Scientist: A tryptophan marks one side of a mostly helical patch on our target, a bacterial DUF4406 domain-containing protein. The binder is an antibody Fv with heavy (HC) and light (LC) chains, each numbered sequentially.

Target: MKIYIAGKITKCLNFKAKFGAAEEKLCAEGHIVMNPAVLPGRFDFDDYMHICYAMIDVCDAVYFLDNWQDSRGAKLEMEYSIASGKMVLFEAMQAENLGNMMI

Starting design: VH: EVQLQQSGAELVRPGALVKLSCKASGFSISRFPLHWVKQRPEQGLELIGWILSYKRRIIYDPKFQDKASITADTSSNTAYLQLSSLTSEDTAVYYCARGEEAALRYWGQGTTLTVSS VL: DIKMTQSPSSMSASLGESVTITCKASRDIYNQLSWYQQKPWKSPKTLIYYADELEDGVPSRFSGSGSGQDYSLTISSLESDDTATYYCLQLFSQLMTFGSGTKLELK

The predicted pose of the binder on its target:
């Protein structure tokens, strides 16, 4: 499948590593991966959303990293993926993020 | 800025066909899902369906798949809800709405449809 | 299909009290849930989005909470203007579904 990776970039110091690790995993599983973490910085939020929606459009599925609910951009991409009929996939929860997701 | 203006009230006979309109301003209807919601007198809200013209996608709740036809005209920035084979059960207020950030944030004023013999 | 179970169907409360309305989804909806207020003859008005985010212009005495399948709307310090019907809506699926509504009346 063609898979877009969604997750937290802003205020996430290790975002390139997290997106890169997900990309390596999905590529090893035989997928074509669209990784938005490679986009250049210093564009505004709306510019990134426009670009990322186009990336999602060409994919079959969107793979949400376990930190996606902390990201306004990733939450908008969830909404867009549902509206666009994309398959929604989730990363397994990491131990450090379970404490943030607990009630 | 974002506004949805719906067509006026309709009084129709059973078995007839009606086409309701929802004109958008402040955004392009081709780029956003536009939803139709039904509310019978003293009843709750129920989704009829929605259209995303950019993706050529129209989704209907199964209850309305043989009742409703949703279309859009991007040149007039207007969405339409056509209802066929009208019965008293179709007597309701019909809303159009646009979603944003996990909510139907913008609503039209509603169109009252009365089906009476 | 994601079913939304909203309760109670109706309630009465006094000015200044707090009330809580609940919605339970038939599966995890990942906070893709919103709350609406509807007064007679009016369109619904958004109160809460993303389960717990307050819409601009909505008084802070409205608050949302929950995760997974279980969500709540709390209205504290009730005012007479809060007499309305309240709905939840899940937006996690293409066939979004409303709760059945909660009619709130002030004594």
């Amino acid at each position: 499948m063609k898979i877009y990776i969604a997750g937290k970039i802003t205020k996430c110091l290790n975002f390139k590593a997290k997106f890169g690790a997900a990309e390596e995993k999905l590529c090893a599983e035989g997928h074509i991966v669209m990784n938005p973490a490679v986009l250049p910085g210093r564009f505004d939020f709306d510019d990134y959303m426009h670009i990322c929606y186009a990336m999602i459009d060409v994919c079959d599925a969107v793979y949400f990293l376990d930190n996606w609910q902390d990201s306004r951009g990733a939450k908008l991409e969830m909404e867009y993926s549902i509206a666009s009929g994309k398959m929604v996939l989730f990363e397994a929860m990491q131990a450090e993020n379970l404490g943030n997701m607990m009630i | 800025e974002v506004q949805l203006q719906q067509s006026g009230a309709e009084l129709v006979r059973p078995g007839a066909l009606v086409k309701l309109s929802c004109k958008a301003s402040g955004f392009s209807i081709s780029r956003f899902p536009l939803h139709w919601v039904k509310q019978r007198p003293e009843q709750g809200l129920e989704l009829i369906g929605w259209i995303l013209s950019y993706k050529r996608r129209i989704i209907y709740d199964p209850k309305f798949q043989d009742k409703a036809s949703i279309t859009a005209d991007t040149s007039s920035n207007t969405a339409y809800l056509q209802l066929s084979s009208l019965t008293s059960e179709d007597t309701a207020v019909y809303y159009c709405a646009r979603g944003e950030e996990a909510a139907l944030r913008y609503w039209g004023q509603g169109t009252t449809l009365t089906v009476s013999s | 299909d994601i079913k939304m179970t909203q309760s109670p169907s109706s309630m009465s409360a006094s000015l200044g009290e707090s009330v809580t309305i609940t919605c339970k989804a038939s599966r995890d909806i990942y906070n893709q849930l919103s709350w609406y207020q509807q007064k007679p003859w009016k369109s619904p008005k958004t109160l809460i989005y993303y389960a717990d985010e307050l819409e601009d212009g909505v008084p802070s005495r409205f608050s949302g909470s929950g995760s997974g399948q279980d969500y709540s709307l709390t209205i504290s310090s009730l005012e007479s203007d809060d007499t309305a019907t309240y709905y939840c809506l899940q937006l996690f699926s293409q066939l979004m579904t409303f709760g059945s509504g909660t009619k709130l009346e002030l004594k």

How are edits near that tryptophan, Trp68, and across the patch judged?

Colleague: Each candidate is compared with the running best. Structures and outcomes alike come from computer prediction, with nothing measured in a lab.

Scientist: Take HC R57K + LC Y50G. HC Arg57 in CDR-H2 rests against target Ser84, and LC Tyr50 in CDR-L2 against target Lys75. Does the binder become less sticky?

Colleague: Yes, less sticky by prediction, with no reliable pose. Glycine removes the ring beside Lys75 and lysine lacks arginine's broad, flat tip, so either could cost packing.

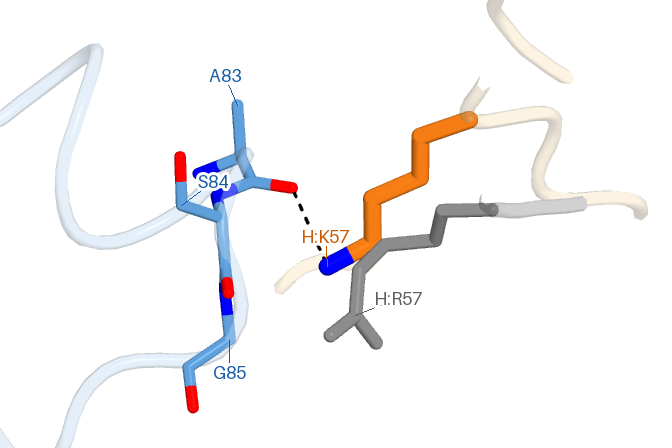
HC R57K near target Ala83, Ser84 and Gly85, with the old side chain gray, the new one orange and target residues blue. Each close-up shows one of several predicted models, with close polar atoms joined by dashes; a bond that most other predictions lack is treated as absent in the text.

Scientist: HC Lys55 forms a salt bridge with target Asp57, and LC Tyr50 still meets Lys75. Would ordering HC K55R + LC Y50L give me a better binder?

Colleague: No, a worse one is expected, and its placement is uncertain. Arginine keeps the charge, so I suspect the lost aromatic ring, though the edits aren't separated.

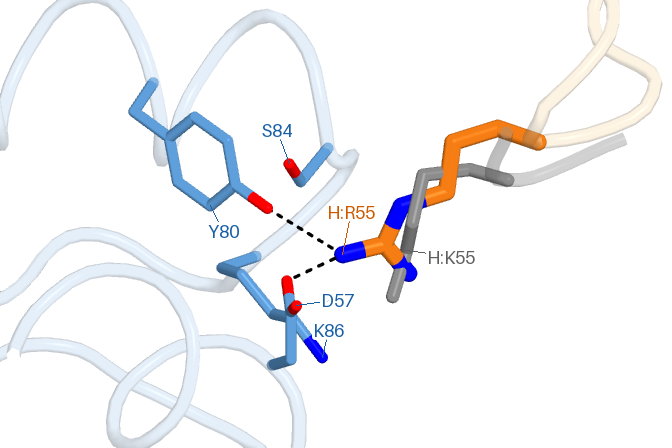
HC K55R near target Asp57, Tyr80, Ser84 and Lys86.

Scientist: HC Glu101 in CDR-H3 has a salt bridge to target Arg72 and a backbone hydrogen bond to target Glu79. How would you classify HC E101N?

Colleague: Neutral for predicted affinity, so it isn't kept. Asparagine gives up the salt bridge but preserves the backbone bond, suggesting the charge pair contributes little overall.

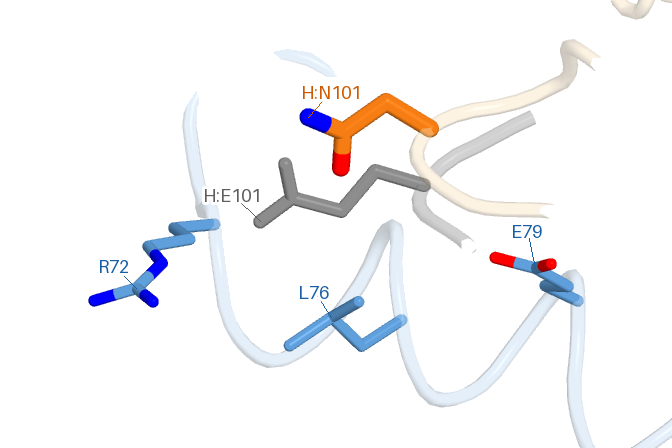
HC E101N near target Arg72, Leu76 and Glu79.

Scientist: LC Leu91 in CDR-L3 only grazes target Ile82. Does LC L91V make a stronger or weaker binder?

Colleague: Weaker, the model says, and no dependable pose emerges. So faint a contact doesn't explain that. Perhaps the shorter, beta-branched valine supports the loop less well.

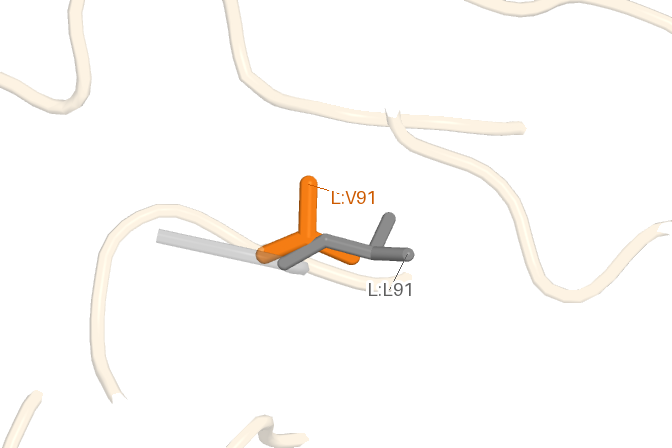
LC L91V, with no target residue close enough to draw.

Scientist: LC Tyr30 in CDR-L1 lies against target Trp68 and Phe90, with a backbone hydrogen bond to Gln69. Does LC Y30K do anything to binding?

Colleague: Not really, it's modelled as neutral. Lysine keeps those contacts, probably because its hydrocarbon stem can lie along the rings and the backbone bond needs no particular side chain.

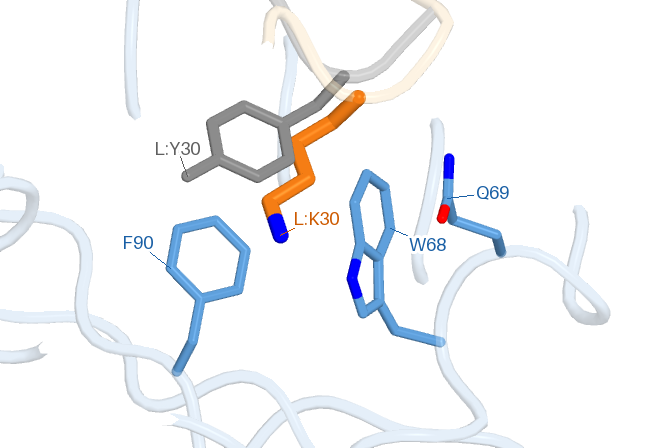
LC Y30K near target Trp68, Gln69 and Phe90.

Scientist: LC Gln94 touches target Ile82 and hydrogen bonds to its backbone, while LC Leu91 brushes the same residue. Is LC L91M + LC Q94F a gain-of-binding variant?

Colleague: No, it's predicted to lose binding, leaving no trustworthy pose. Phenylalanine cannot make glutamine's hydrogen bond, but replacing Leu91 could also be responsible. The starting design remains the running best.

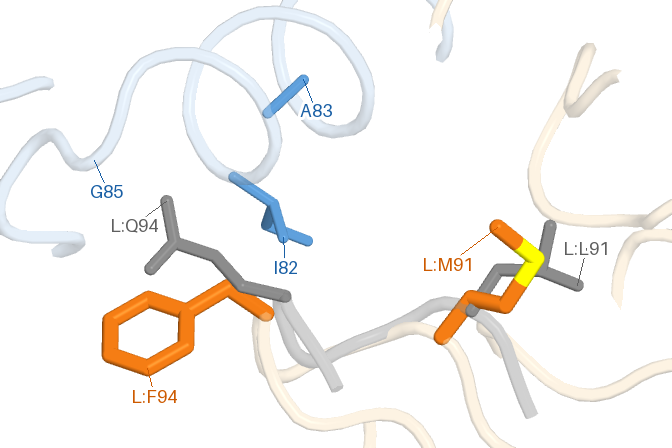
LC L91M + LC Q94F near target Ile82, Ala83 and Gly85.

Scientist: HC Leu52 in CDR-H2 has no consistent target contact. With HC L52Y, does the binder become less sticky?

Colleague: No, it's predicted to be much stickier and becomes the running best. Tyrosine reaches target Ala83, and HC Lys55 now also touches Ser84. LC Phe92 and Gln94 let go of Ile82, including the hydrogen bond. I infer that a broad ring covers the helix surface around the small alanine, outweighing those losses.

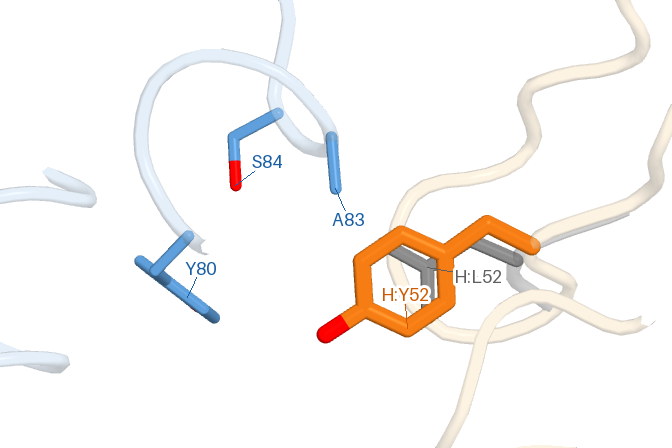
HC L52Y near target Tyr80, Ala83 and Ser84.

Scientist: HC Trp50 also sits against target Ala83, and HC Ala102 makes a backbone hydrogen bond to Glu79. Is HC W50M + HC A102R worth ordering?

Colleague: No, expect a far worse binder, with no credible pose. Methionine may cover Ala83 poorly, or arginine may be too bulky where the loop approaches the helix.

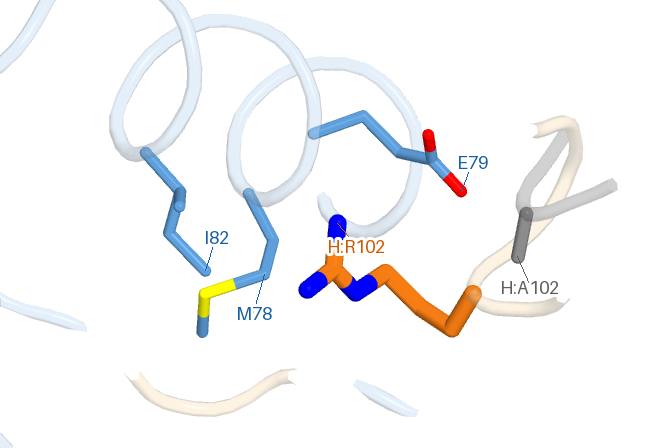
HC A102R near target Met78, Glu79 and Ile82.

Scientist: Consider HC E101N + LC I29V. HC Glu101 still engages target Arg72 and Glu79, while LC Ile29 has no lasting contact. Enhancing, neutral or detrimental?

Colleague: Enhancing, by prediction, and both edits carry forward. Asn101 keeps only the backbone bond to Glu79, and Val29 stays off the target, so contacts don't explain the gain. E101N alone was neutral in the earlier background; valine might adjust CDR-L1 from within, or the edits may depend on context.

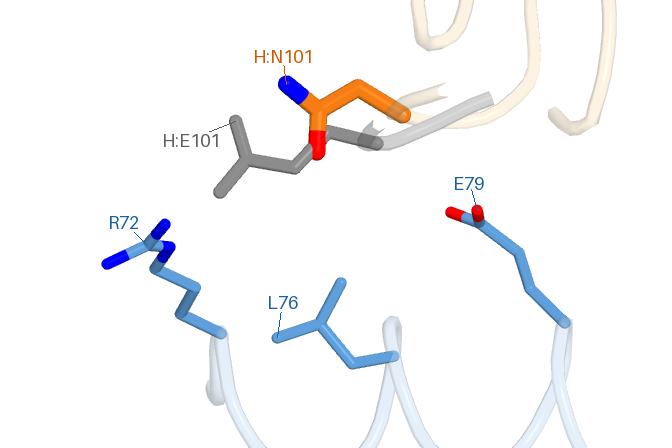
HC E101N near target Arg72, Leu76 and Glu79.

Scientist: HC Tyr52 rests on target Ala83, and LC Gln32 lightly touches Trp68, Met78 and Glu79. Is HC Y52F + LC Q32L stronger or weaker?

Colleague: Stronger in the model, making it the running best. Phe52 contacts target Tyr80 as well as Ala83, Leu32 skims Met78 and Ile82, and the starting design's hydrogen bond from HC Tyr54 to target Asp57 reappears. Both edits remove polar groups beside largely nonpolar surface, which plausibly helps, but neither can take sole credit.

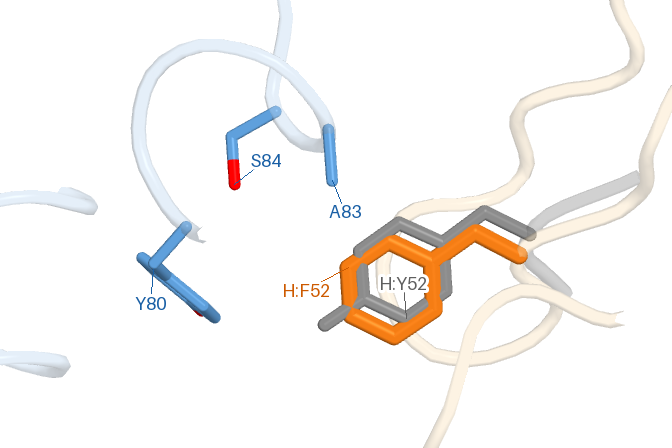
HC Y52F near target Tyr80, Ala83 and Ser84.

Scientist: LC Tyr50 now hydrogen bonds to target Glu79 besides lying against Lys75, and LC Leu91 still grazes Ile82. Does LC Y50N + LC L91I affect binding?

Colleague: Yes, it greatly weakens predicted binding. Asn50 hardly reaches Lys75 and loses the Glu79 bond, while Ile91 only brushes Ile82. New contacts don't compensate: LC Tyr30 hydrogen bonds to target Glu96, LC Leu32 settles against Met78, and LC Glu53 pairs with Lys75. Losing the ring and hydroxyl is a likely cause, though isoleucine shares the branching of the unfavorable valine at 91.

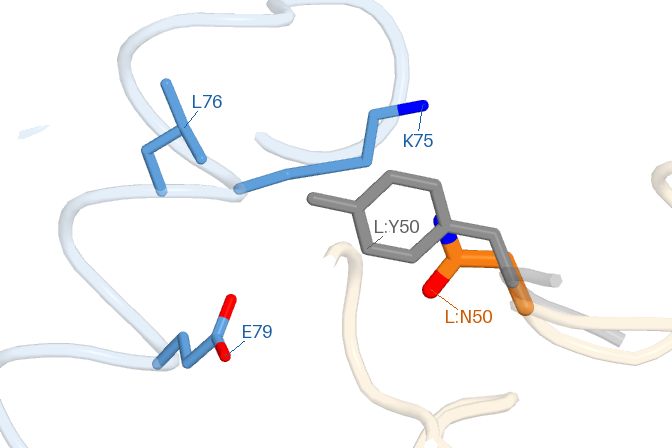
LC Y50N near target Lys75, Leu76 and Glu79.

Scientist: HC Arg105 in CDR-H3 makes no regular contact, and LC Tyr30 retains target Trp68, Phe90 and Gln69. Does HC R105A + LC Y30Q count as a gain?

Colleague: No, computed binding is neutral. Ala105 stays clear of the target. Gln30 lies on both rings and hydrogen bonds to Gln69, as does LC Asn31 now. Glutamine seems to be another adequate stand-in for tyrosine.

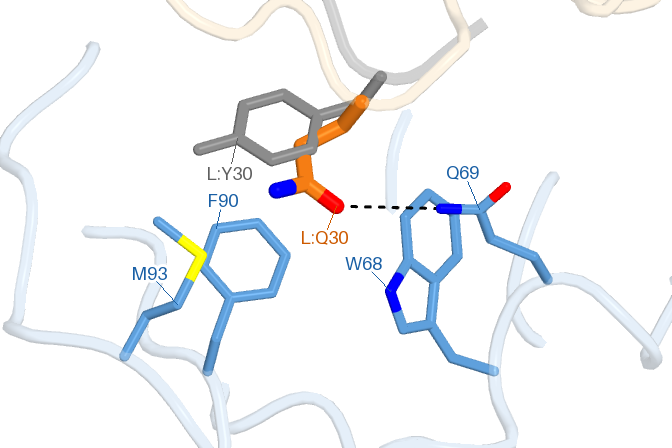
LC Y30Q near target Trp68, Gln69, Phe90 and Met93.

Scientist: What about LC Y30Q + LC M96R? Tyr30 has those same partners, and LC Met96 in CDR-L3 has no stable one. Less sticky?

Colleague: No, about equally sticky by prediction. Gln30 behaves as before, and Arg96 just reaches target Ile82 and Ala83. LC Asn31 touches and hydrogen bonds to Gln69, and LC Glu53 pairs with Lys75, but HC Tyr54 loses target Asp57. These changes may offset one another.

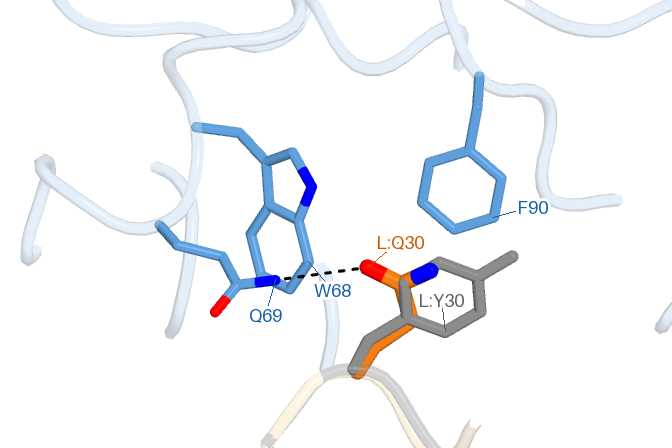
LC Y30Q near target Trp68, Gln69 and Phe90.

Scientist: HC Phe52 covers target Tyr80 and Ala83, while HC Glu100 scarcely meets Glu79. Would ordering HC F52D + HC E100T give me a better binder?

Colleague: No, a much worse one is predicted, without a convincing pose. Aspartate puts a short, charged side chain where a ring met nonpolar surface. That fits the earlier results at 52, although threonine may contribute.

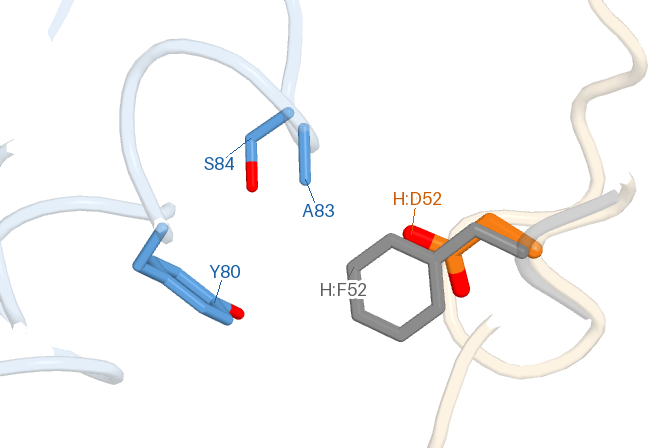
HC F52D, laid onto the earlier design's pose, near target Tyr80, Ala83 and Ser84.

Scientist: How would you classify LC Y30Q alone, replacing the tyrosine that meets target Trp68, Phe90 and Gln69?

Colleague: Neutral, as modelled. Gln30 preserves the packing, and both it and LC Asn31 hydrogen bond to Gln69. This suggests HC R105A and LC M96R had little net effect alongside it. The running best keeps tyrosine.

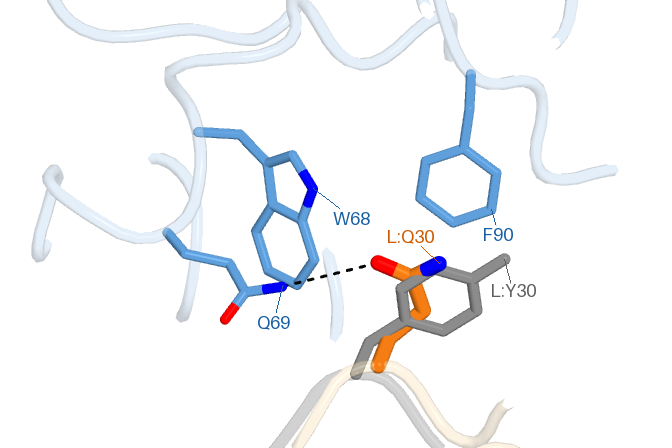
LC Y30Q near target Trp68, Gln69 and Phe90.

Scientist: HC Phe32 in CDR-H1 has no persistent target contact. Would you call HC F32Y stronger or weaker?

Colleague: Neither; predicted binding is comparable, and the running best stands. Tyrosine also stays off the target, so its hydroxyl presumably finds no partner there.

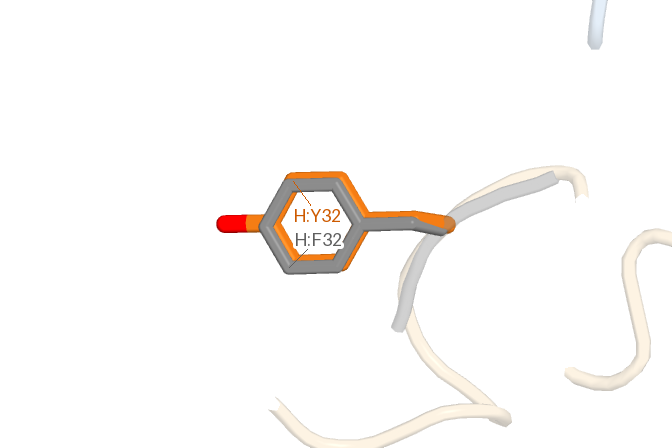
HC F32Y, with no target residue close enough to draw.

Scientist: LC Phe92 in CDR-L3 presses against target Phe90, and LC Ser93 just brushes Ile82. Does LC F92L + LC S93L do anything to binding?

Colleague: Yes, it sharply weakens it in the prediction. Leu92 loses Phe90 and only skims Ile82 and Met101, while Leu93 grazes Ile82. LC Tyr30 loses its backbone bond to Gln69, though LC Glu53 gains a salt bridge to Lys75. The contact between aromatic rings may steady both light-chain loops, but the bulkier residue at 93 could also disturb them.

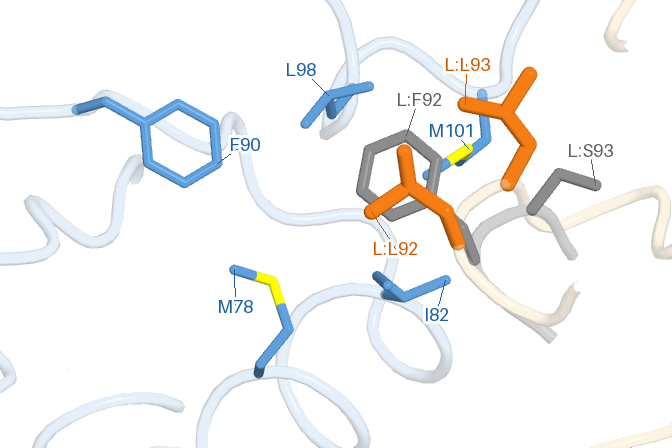
LC F92L + LC S93L near target Met78, Ile82, Phe90, Leu98 and Met101.

Scientist: Which design comes out best overall?

Colleague: The one carrying HC L52F + HC E101N + LC I29V + LC Q32L. Its predicted binding is far better than the start's, with moderate confidence in the interface.

Final design: VH: EVQLQQSGAELVRPGALVKLSCKASGFSISRFPLHWVKQRPEQGLELIGWIFSYKRRIIYDPKFQDKASITADTSSNTAYLQLSSLTSEDTAVYYCARGENAALRYWGQGTTLTVSS VL: DIKMTQSPSSMSASLGESVTITCKASRDVYNLLSWYQQKPWKSPKTLIYYADELEDGVPSRFSGSGSGQDYSLTISSLESDDTATYYCLQLFSQLMTFGSGTKLELK

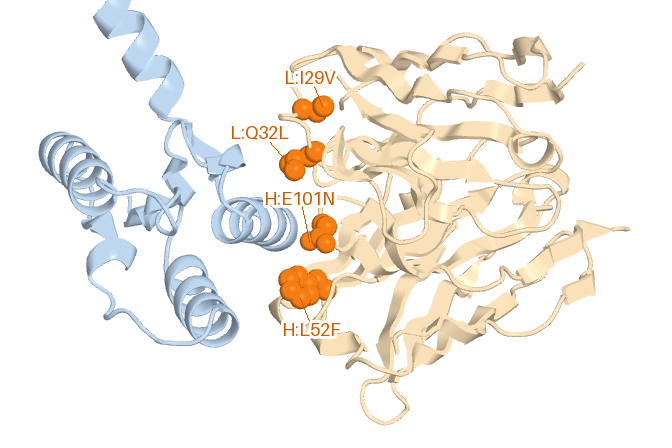
The whole final complex, with the target pale blue, the binder pale orange and side chains that differ from the start as orange spheres.

Scientist: So what does this target want from a binder?

Colleague: The predictions favor aromatic side chains on its helical face. The clearest case is HC 52, with phenylalanine covering target Tyr80 and Ala83. They also favor keeping HC Trp50 on Ala83, LC Tyr50 at Lys75 and Glu79, and LC Phe92 on Phe90, though those were only replaced in paired edits.

Polar contacts complete the modelled interface. HC Tyr54 and Lys55 engage target Asp57, although Lys55 also sits near the like-charged target Lys86. HC Arg57 touches Ser84 and hydrogen bonds to the backbone of Ala83. HC Asn101 and Ala102 make backbone hydrogen bonds to Glu79, and the Arg72 salt bridge appears dispensable. Beside Trp68, LC 30 accepts tyrosine, lysine or glutamine, while the best design has nonpolar leucine at LC 32 and valine at LC 29.

The predictions argue against replacing the rings at HC 50, HC 52, LC 50 and LC 92 with nonaromatic residues, and against disturbing LC Leu91 despite its faint contact. Acid at HC 52 and bulk at HC 102 are also suspect, each having appeared in a pair with a large predicted loss.